# Fitting a minibinder to the strands of a cupredoxin-like domain

A patch of aromatic rings and valines bordered by lysines poses a mixed chemical problem: a binder must cover nonpolar surface while accommodating the positive charge beside it. Here the patch belongs to an EfeO-type cupredoxin-like domain-containing protein from Tumebacillus, and the binder has 65 residues. All structures and outcomes are computed, and none has been checked by experiment.

Target sequence: MNYRRCRNWLLGATVVLFAAALTAPDYVRAETQTYTHTAHIAEKKAEPKQEFWIVTNEIKSAAKDGVPEMEVYRWDPGFLVVQRGKPVALHFYGVKGKSHPFEIQGLGIKGDVQKGKVTTVTFTPDQAGTFPVVCLTHPTINQNGPMIGYLRVED

Starting binder: MSKLSEEEEIILRALAPYIGKLKIENGKVVDDAVNKRYYEDPEIRKIIDDIFKKHGLKPNLPDVQ

Predicted complex (target, then binder):
């Protein structure tokens, strides 16, 4: 042990104080930065929304050759992709058809899109998968359906 | 132009595929261009036109009218 070097260990104590200062500032700075960064910036910023705009639309064929006019409703767009764990807003606008009570099956989401009105549903999906968007009044061809779209929730 | 209502903004965004190019900032239409689909559905066209007219706008149609 070099006694003058360890006496200059006041310099080593200074180095320890410097390292303690570095350790203390680093330790304190890390915790302070954590507190400042995480604790006290007011949580104001909403998470980025995944926003989609959907209209009710139709496929229509004219009466022809003894076949009556046919009308089949659809969601437009009929396929949406969202990320799991992030907020989603679906904005429906009723263009075709009088009303469309609907479910997003498997997610427990329900609504009703009426002609000329906006209907907005918001949710944060917590499970991945593909979930049917189903109009309850248009389930079969004889009822102007099947009016089915799909919401894909990805990881 | 006057500011779109929240409902009007949603409607125009939902109908954007029938408008073609549509840009809305701070509740105002700041850019638009219509495409061929705008002419294909008179019911949709009327909805778009009624909102645009209410706000003193015309669809951006350099070669149509």
């Amino acid at each position: 042990m070099n006694y003058r070097r360890c006496r200059n260990w006041l310099l080593g104590a200074t180095v320890v104080l410097f390292a303690a200062a570095l350790t203390a500032p680093d330790y304190v700075r890390a915790e302070t930065q954590t507190y400042t960064h995480t604790a006290h910036i007011a949580e104001k910023k909403a998470e980025p929304k995944q926003e989609f705009w959907i209209v009710t639309n139709e496929i229509k064929s004219a009466a022809k050759d003894g076949v009556p006019e046919m009308e089949v409703y659809r969601w437009d767009p009929g396929f949406l992709v969202v990320q799991r764990g992030k907020p989603v807003a679906l904005h429906f606008y009723g263009v075709k058809g009088k009303s469309h009570p609907f479910e997003i099956q498997g997610l427990g989401i329900k609504g009703d899109v009426q002609k000329g009105k906006v209907t907005t549903v918001t949710f944060t999906p917590d499970q991945a998968g593909t979930f049917p968007v189903v109009c309850l009044t248009h389930p079969t061809i004889n009822q102007n359906g099947p009016m089915i779209g799909y919401l894909r929730v990805e990881d | 132009m006057s500011k779109l209502s929240e409902e009007e903004e949603i409607i125009l965004r939902a109908l954007a595929p029938y408008i073609g190019k549509l840009k809305i900032e701070n509740g105002k239409v700041v850019d638009d261009a219509v495409n061929k689909r705008y002419y294909e559905d008179p019911e949709i066209r009327k909805i778009i036109d009624d909102i645009f007219k209410k706000h003193g706008l015309k669809p951006n149609l350099p070669d149509v009218q």

The binder's first helix lies against the target's strands. Its Glu7, Ile10 and Ile11 gather at target Val118, with Ile11 also meeting target Tyr93 and Ile10 reaching target His91 and Trp53. Binder Arg13 and Ala14 rest against that tryptophan, while Tyr18 hydrogen-bonds to target Asn57 and Asp76. From the third helix, Ile44 and Ile47 cover target Val95, and Ile47 also meets Tyr93. Binder Asp41 forms a salt bridge with target Lys96, and Glu43 with target Lys96 and Lys115.

Each round changes the parent sequence, meaning the best binder so far.

## Round 1

Ile11→Leu/Arg13→Gln underperforms badly in silico, and the binder cannot be placed reliably. In this first-helix pair, leucine moves the branch point facing target Tyr93 and Val118, while glutamine removes a positive charge from beside the ring of target Trp53. Either could be responsible.

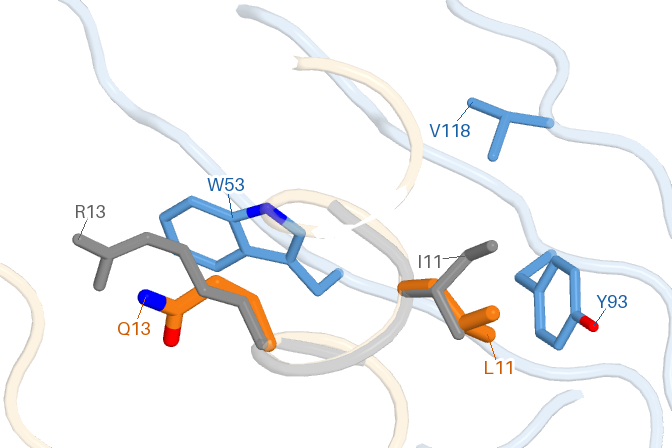
Ile11→Leu/Arg13→Gln laid onto the parent pose near target Trp53, Tyr93 and Val118, with old side chains gray, new ones orange and target residues blue. These views use one predicted model apiece and draw its polar contacts as dashes; the text follows the consensus of the predictions, so the two can differ.

## Round 2

Glu7→Met/Arg13→His is expected to be a weaker binder. Met7 still meets target Val118, and His13 target Trp53, but the binder shifts: its Leu15 gains contact with target Tyr93 as its Ile47 loses target Val95. That may be a poor trade, and the parent stays.

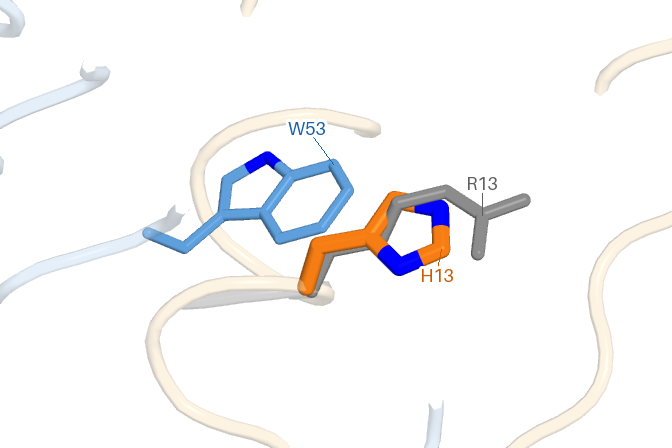
Arg13→His beside target Trp53, with the parent laid onto the new pose.

## Round 3

With Ile11→Tyr/Leu15→Lys, a much weaker binder is expected, and no dependable pose emerges. Tyrosine may be too large for Ile11's place against target Tyr93 and Val118. Leu15, a helical turn along, only grazes target Val55, Tyr93 and Val95, but lysine would bring charge into those largely nonpolar surroundings.

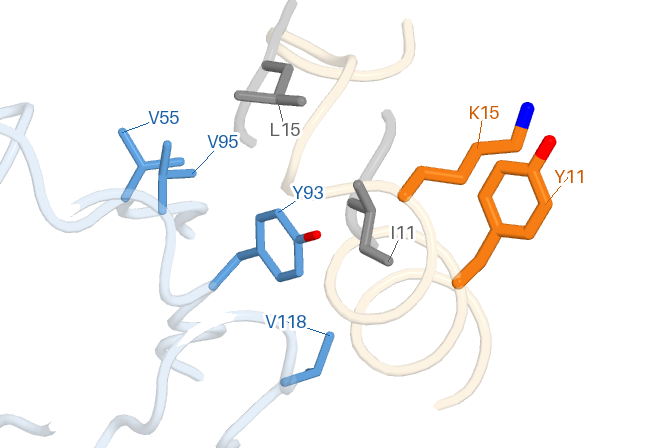
Ile11→Tyr/Leu15→Lys laid onto the parent pose near target Val55, Tyr93, Val95 and Val118.

## Round 4

Glu7→Arg/Asp41→Asn underperforms the parent in silico. Arg7 exchanges contact with target Val118 for a hydrogen bond to the backbone of target Gly116, and neutral Asn41, in a loop, gives up the salt bridge to target Lys96. The pose shifts, parting binder Ile47 from target Val95. The new bond apparently cannot repay these losses.

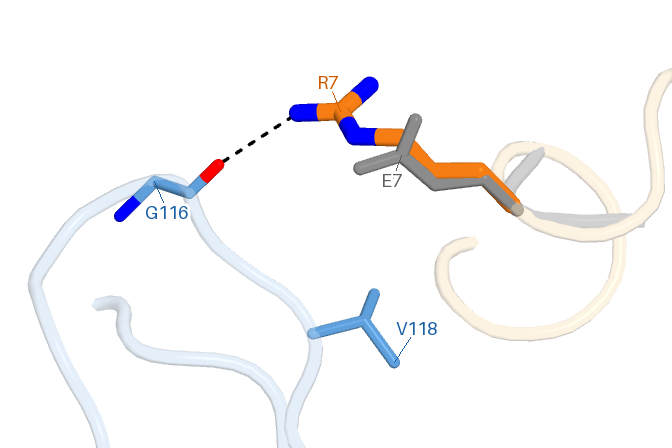
Glu7→Arg near target Gly116 and Val118, with the parent laid onto the new pose.

## Round 5

Glu7→Met/Arg13→Glu is expected to be a far weaker binder, with no trustworthy placement. Round 2 shares Met7 and keeps a pose, so the further drop comes from having glutamate rather than histidine at position 13. A carboxylate is plausibly a poor partner for the electron-rich ring of target Trp53.

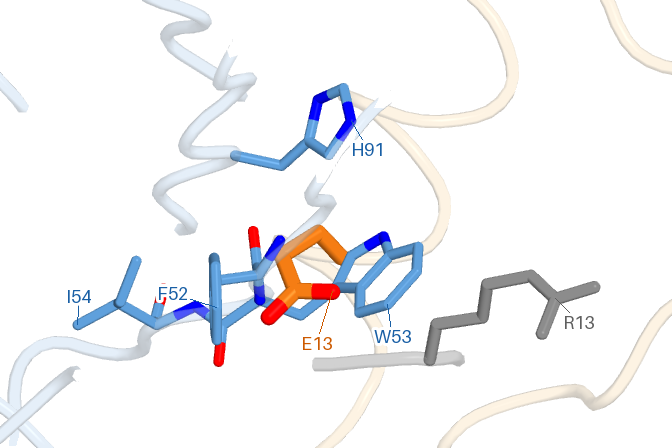
Arg13→Glu laid onto the parent pose near target Trp53 and His91.

## Round 6

In silico, Leu15→Glu/Glu43→Ile underperforms by a wide margin. Isoleucine in the third helix cannot keep the salt bridges to target Lys96 and Lys115, and Glu15 would put an acid near the target's valines. Without a settled pose, both explanations remain inferences.

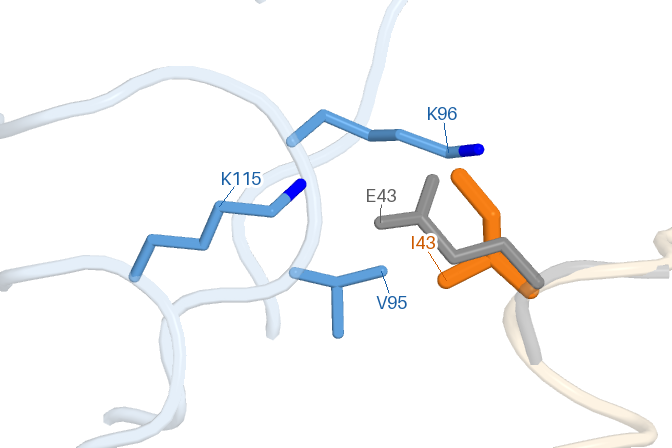
Glu43→Ile laid onto the parent pose near target Val95, Lys96 and Lys115.

## Round 7

Leu15→Asn/Glu43→Tyr is expected to give a much weaker binder, and its position on the target is uncertain. Asparagine is uncharged but still polar where leucine brushes nonpolar surface, and tyrosine offers the target's lysines no negative charge. Either loss could matter.

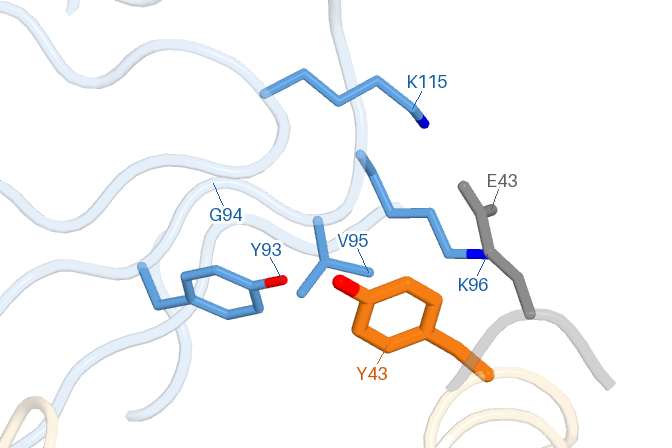
Glu43→Tyr laid onto the parent pose near target Tyr93, Val95, Lys96 and Lys115.

## Round 8

The pair Leu15→Trp/Glu43→Gln greatly underperforms in silico, yielding no convincing complex. Glutamine keeps roughly glutamate's shape, which suggests that charge matters opposite target Lys96 and Lys115. However, crowding by the bulky Trp15 could equally explain the result.

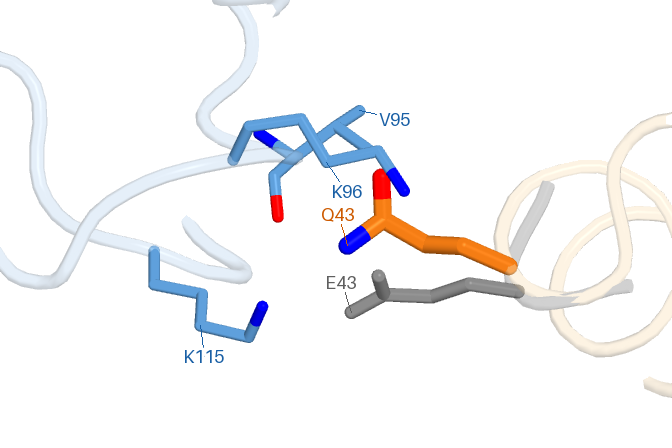
Glu43→Gln laid onto the parent pose near target Val95, Lys96 and Lys115.

## Round 9

For Ile11→Leu/Leu22→Trp, the expectation is a far weaker binder, again without a reliable pose. Leu22, in the binder's first strand, has no lasting target contact. Leu11 recurs from round 1, hinting that target Tyr93 and Val118 prefer isoleucine's shape, although Trp22 might disturb the binder's own fold.

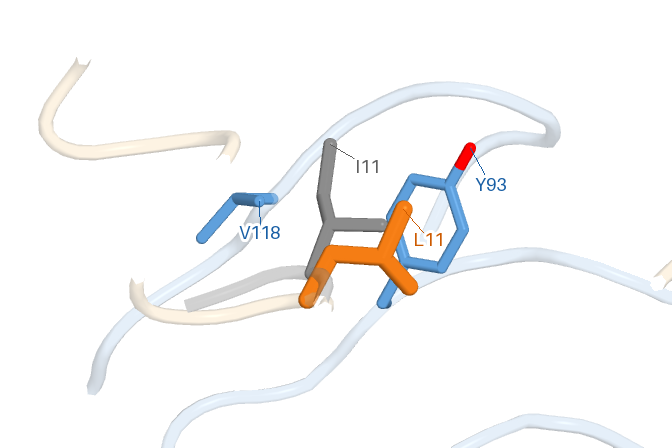
Ile11→Leu laid onto the parent pose near target Tyr93 and Val118.

## Round 10

Ala14→Val/Glu43→Gly underperforms severely in silico, leaving the placement unresolved. Ala14 presents just a methyl group to target Trp53, and valine may not fit there. Glycine removes the salt bridges at position 43 and could also loosen the third helix.

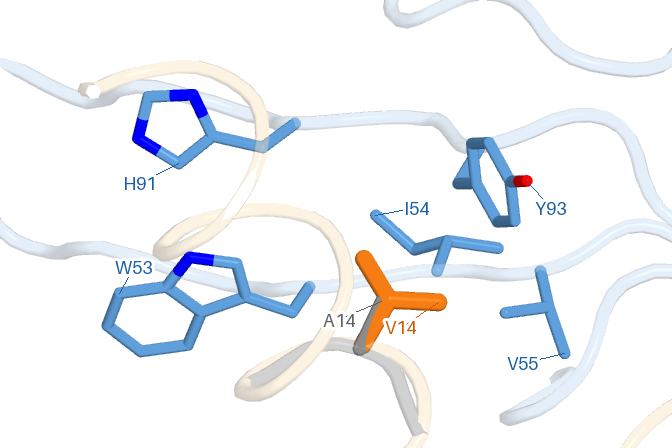
Ala14→Val laid onto the parent pose near target Trp53, Val55, His91 and Tyr93.

## Round 11

Glu7→Asp/Lys28→Tyr is expected to be a stronger binder and becomes the parent sequence. The shorter acid keeps contact with target Val118 as the pose shifts. Position 28, in the binder's second strand, has no persistent target contact before or after. Aspartate may let the helix settle better, or tyrosine may help the fold, but the contacts cannot assign the credit.

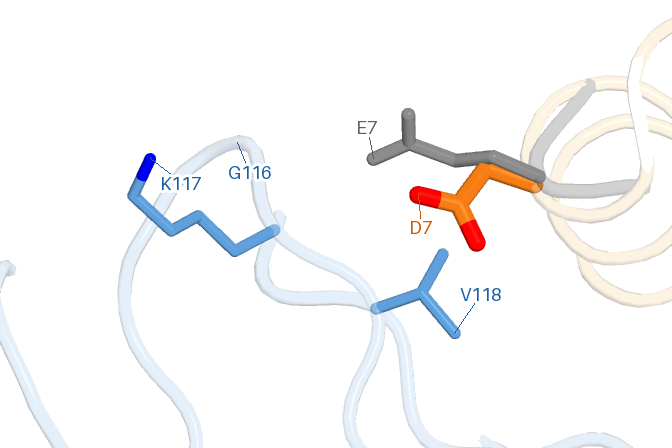
Glu7→Asp beside target Gly116, Lys117 and Val118.

## Round 12

Against the new parent, Asp7→Tyr/Glu43→Leu underperforms heavily in silico, and no clear pose is found. A large ring replaces the short acid at target Val118, while leucine cannot pair with target Lys96 and Lys115. Crowding and lost charge are both plausible causes.

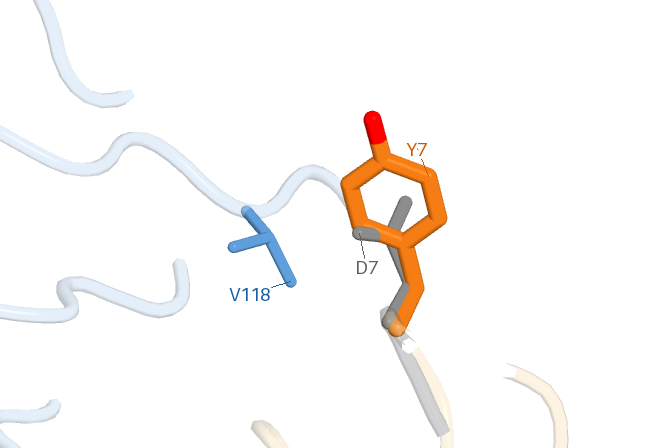
Asp7→Tyr laid onto the parent pose beside target Val118.

## Round 13

Ile11→Ala/Ala14→Phe is expected to be a much weaker binder and cannot be positioned with any certainty. Alanine would leave a gap at target Tyr93 and Val118, while phenylalanine probably overfills the space beside target Trp53. Bulk apparently cannot simply be moved one turn along this helix.

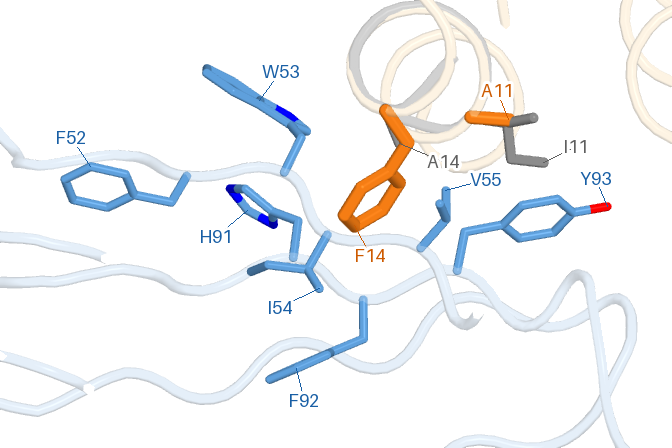
Ile11→Ala/Ala14→Phe laid onto the parent pose near target Trp53, Val55, His91 and Tyr93.

## Round 14

Ala14→Met/Glu43→Asp falls far below the parent in silico, with no dependable pose. Aspartate keeps the charge but may not reach the target's lysines as well. Methionine again enlarges the side chain facing target Trp53, consistent with limited room there, though neither change is tested alone.

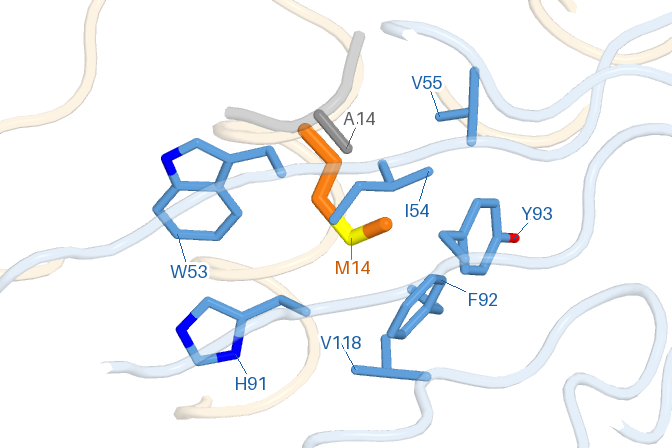
Ala14→Met among target Trp53, Val55, His91, Tyr93 and Val118.

## Round 15

Phe52→Tyr/Pro62→Lys outperforms the parent in silico, and both changes are carried forward. Binder position 52, in the third helix, gains a hydroxyl, and loop position 62 gains charge and backbone freedom. Neither engages the target consistently before or after, so the contacts do not explain the gain.

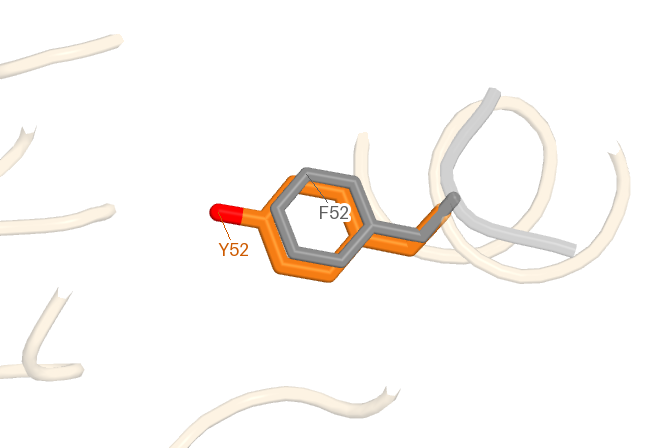
The binder's Phe52→Tyr change, with no target residue near enough to draw.

## Round 16

Asn26→Asp/Asn35→Ser performs about like the parent in silico and is not kept. Both binder positions lie in loops and make no sustained target contact in either version, which probably explains why these polar exchanges matter little.

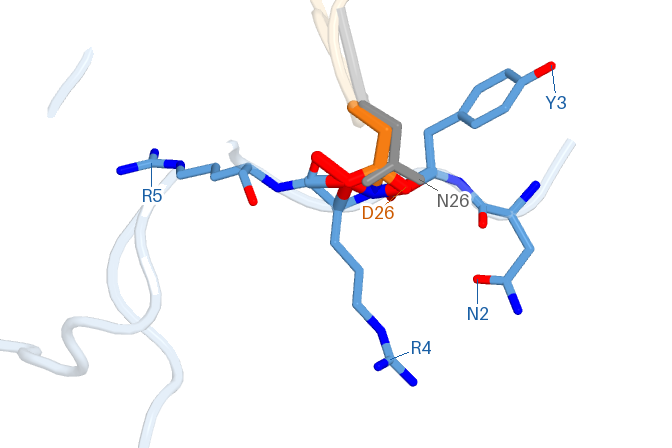
Asn26→Asp with target Asn2, Tyr3, Arg4 and Arg5, the parent laid onto the new pose.

## Round 17

With Asn35→Ser/Lys58→Glu, expected binding is essentially unchanged, and the parent stands. Neither the old nor the new residues at these loop positions hold on to the target, so even a charge reversal seems to be tolerated.

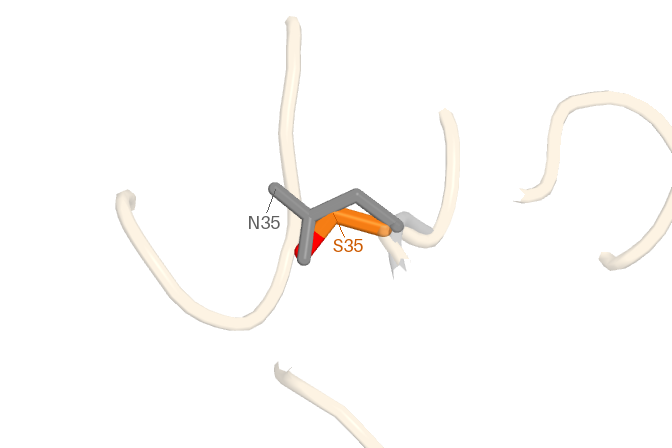
Asn35→Ser, with the parent laid onto the new pose and no target residue near enough to draw.

## The resulting design

The best design comes from round 15 and carries Glu7→Asp/Lys28→Tyr/Phe52→Tyr/Pro62→Lys. It is expected to be a far stronger binder than the start, and its interface is predicted with confidence.

Final binder: MSKLSEDEEIILRALAPYIGKLKIENGYVVDDAVNKRYYEDPEIRKIIDDIYKKHGLKPNLKDVQ

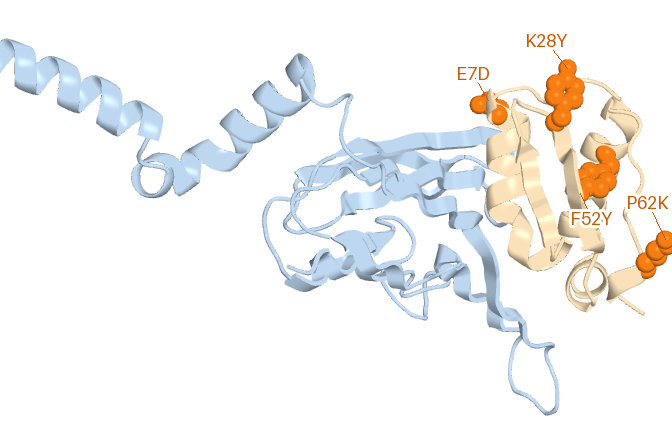
The whole final complex, with the target pale blue, the binder pale orange and side chains that differ from the start as orange spheres.

Of the changed residues, only Asp7 steadily touches the target. The original contacts largely survive, although binder Ile10 no longer meets target Trp53, and binder Tyr18 keeps its hydrogen bond to target Asn57 but loses the one to Asp76.

## What this target wants

The predictions favor a closely fitted first helix, with isoleucine at position 11 against target Tyr93 and Val118, and a small alanine at 14 and arginine at 13 against target Trp53. The best design adds a short acid at 7 beside target Val118 and retains leucine at 15. Opposite the target's lysines, the favored designs keep Asp41 and Glu43. Binder Ile10, Ile44 and Ile47 supply further nonpolar contact and Tyr18 a hydrogen bond, though none of these is varied.

The predictions argue against an acid at 13 and, less directly because changes come in pairs, against reshaping 11, enlarging 14, putting polar or bulky residues at 15, or replacing Glu43. They favor preserving this nonpolar center and its flanking salt bridges, with adjustments made at the rim and away from the interface.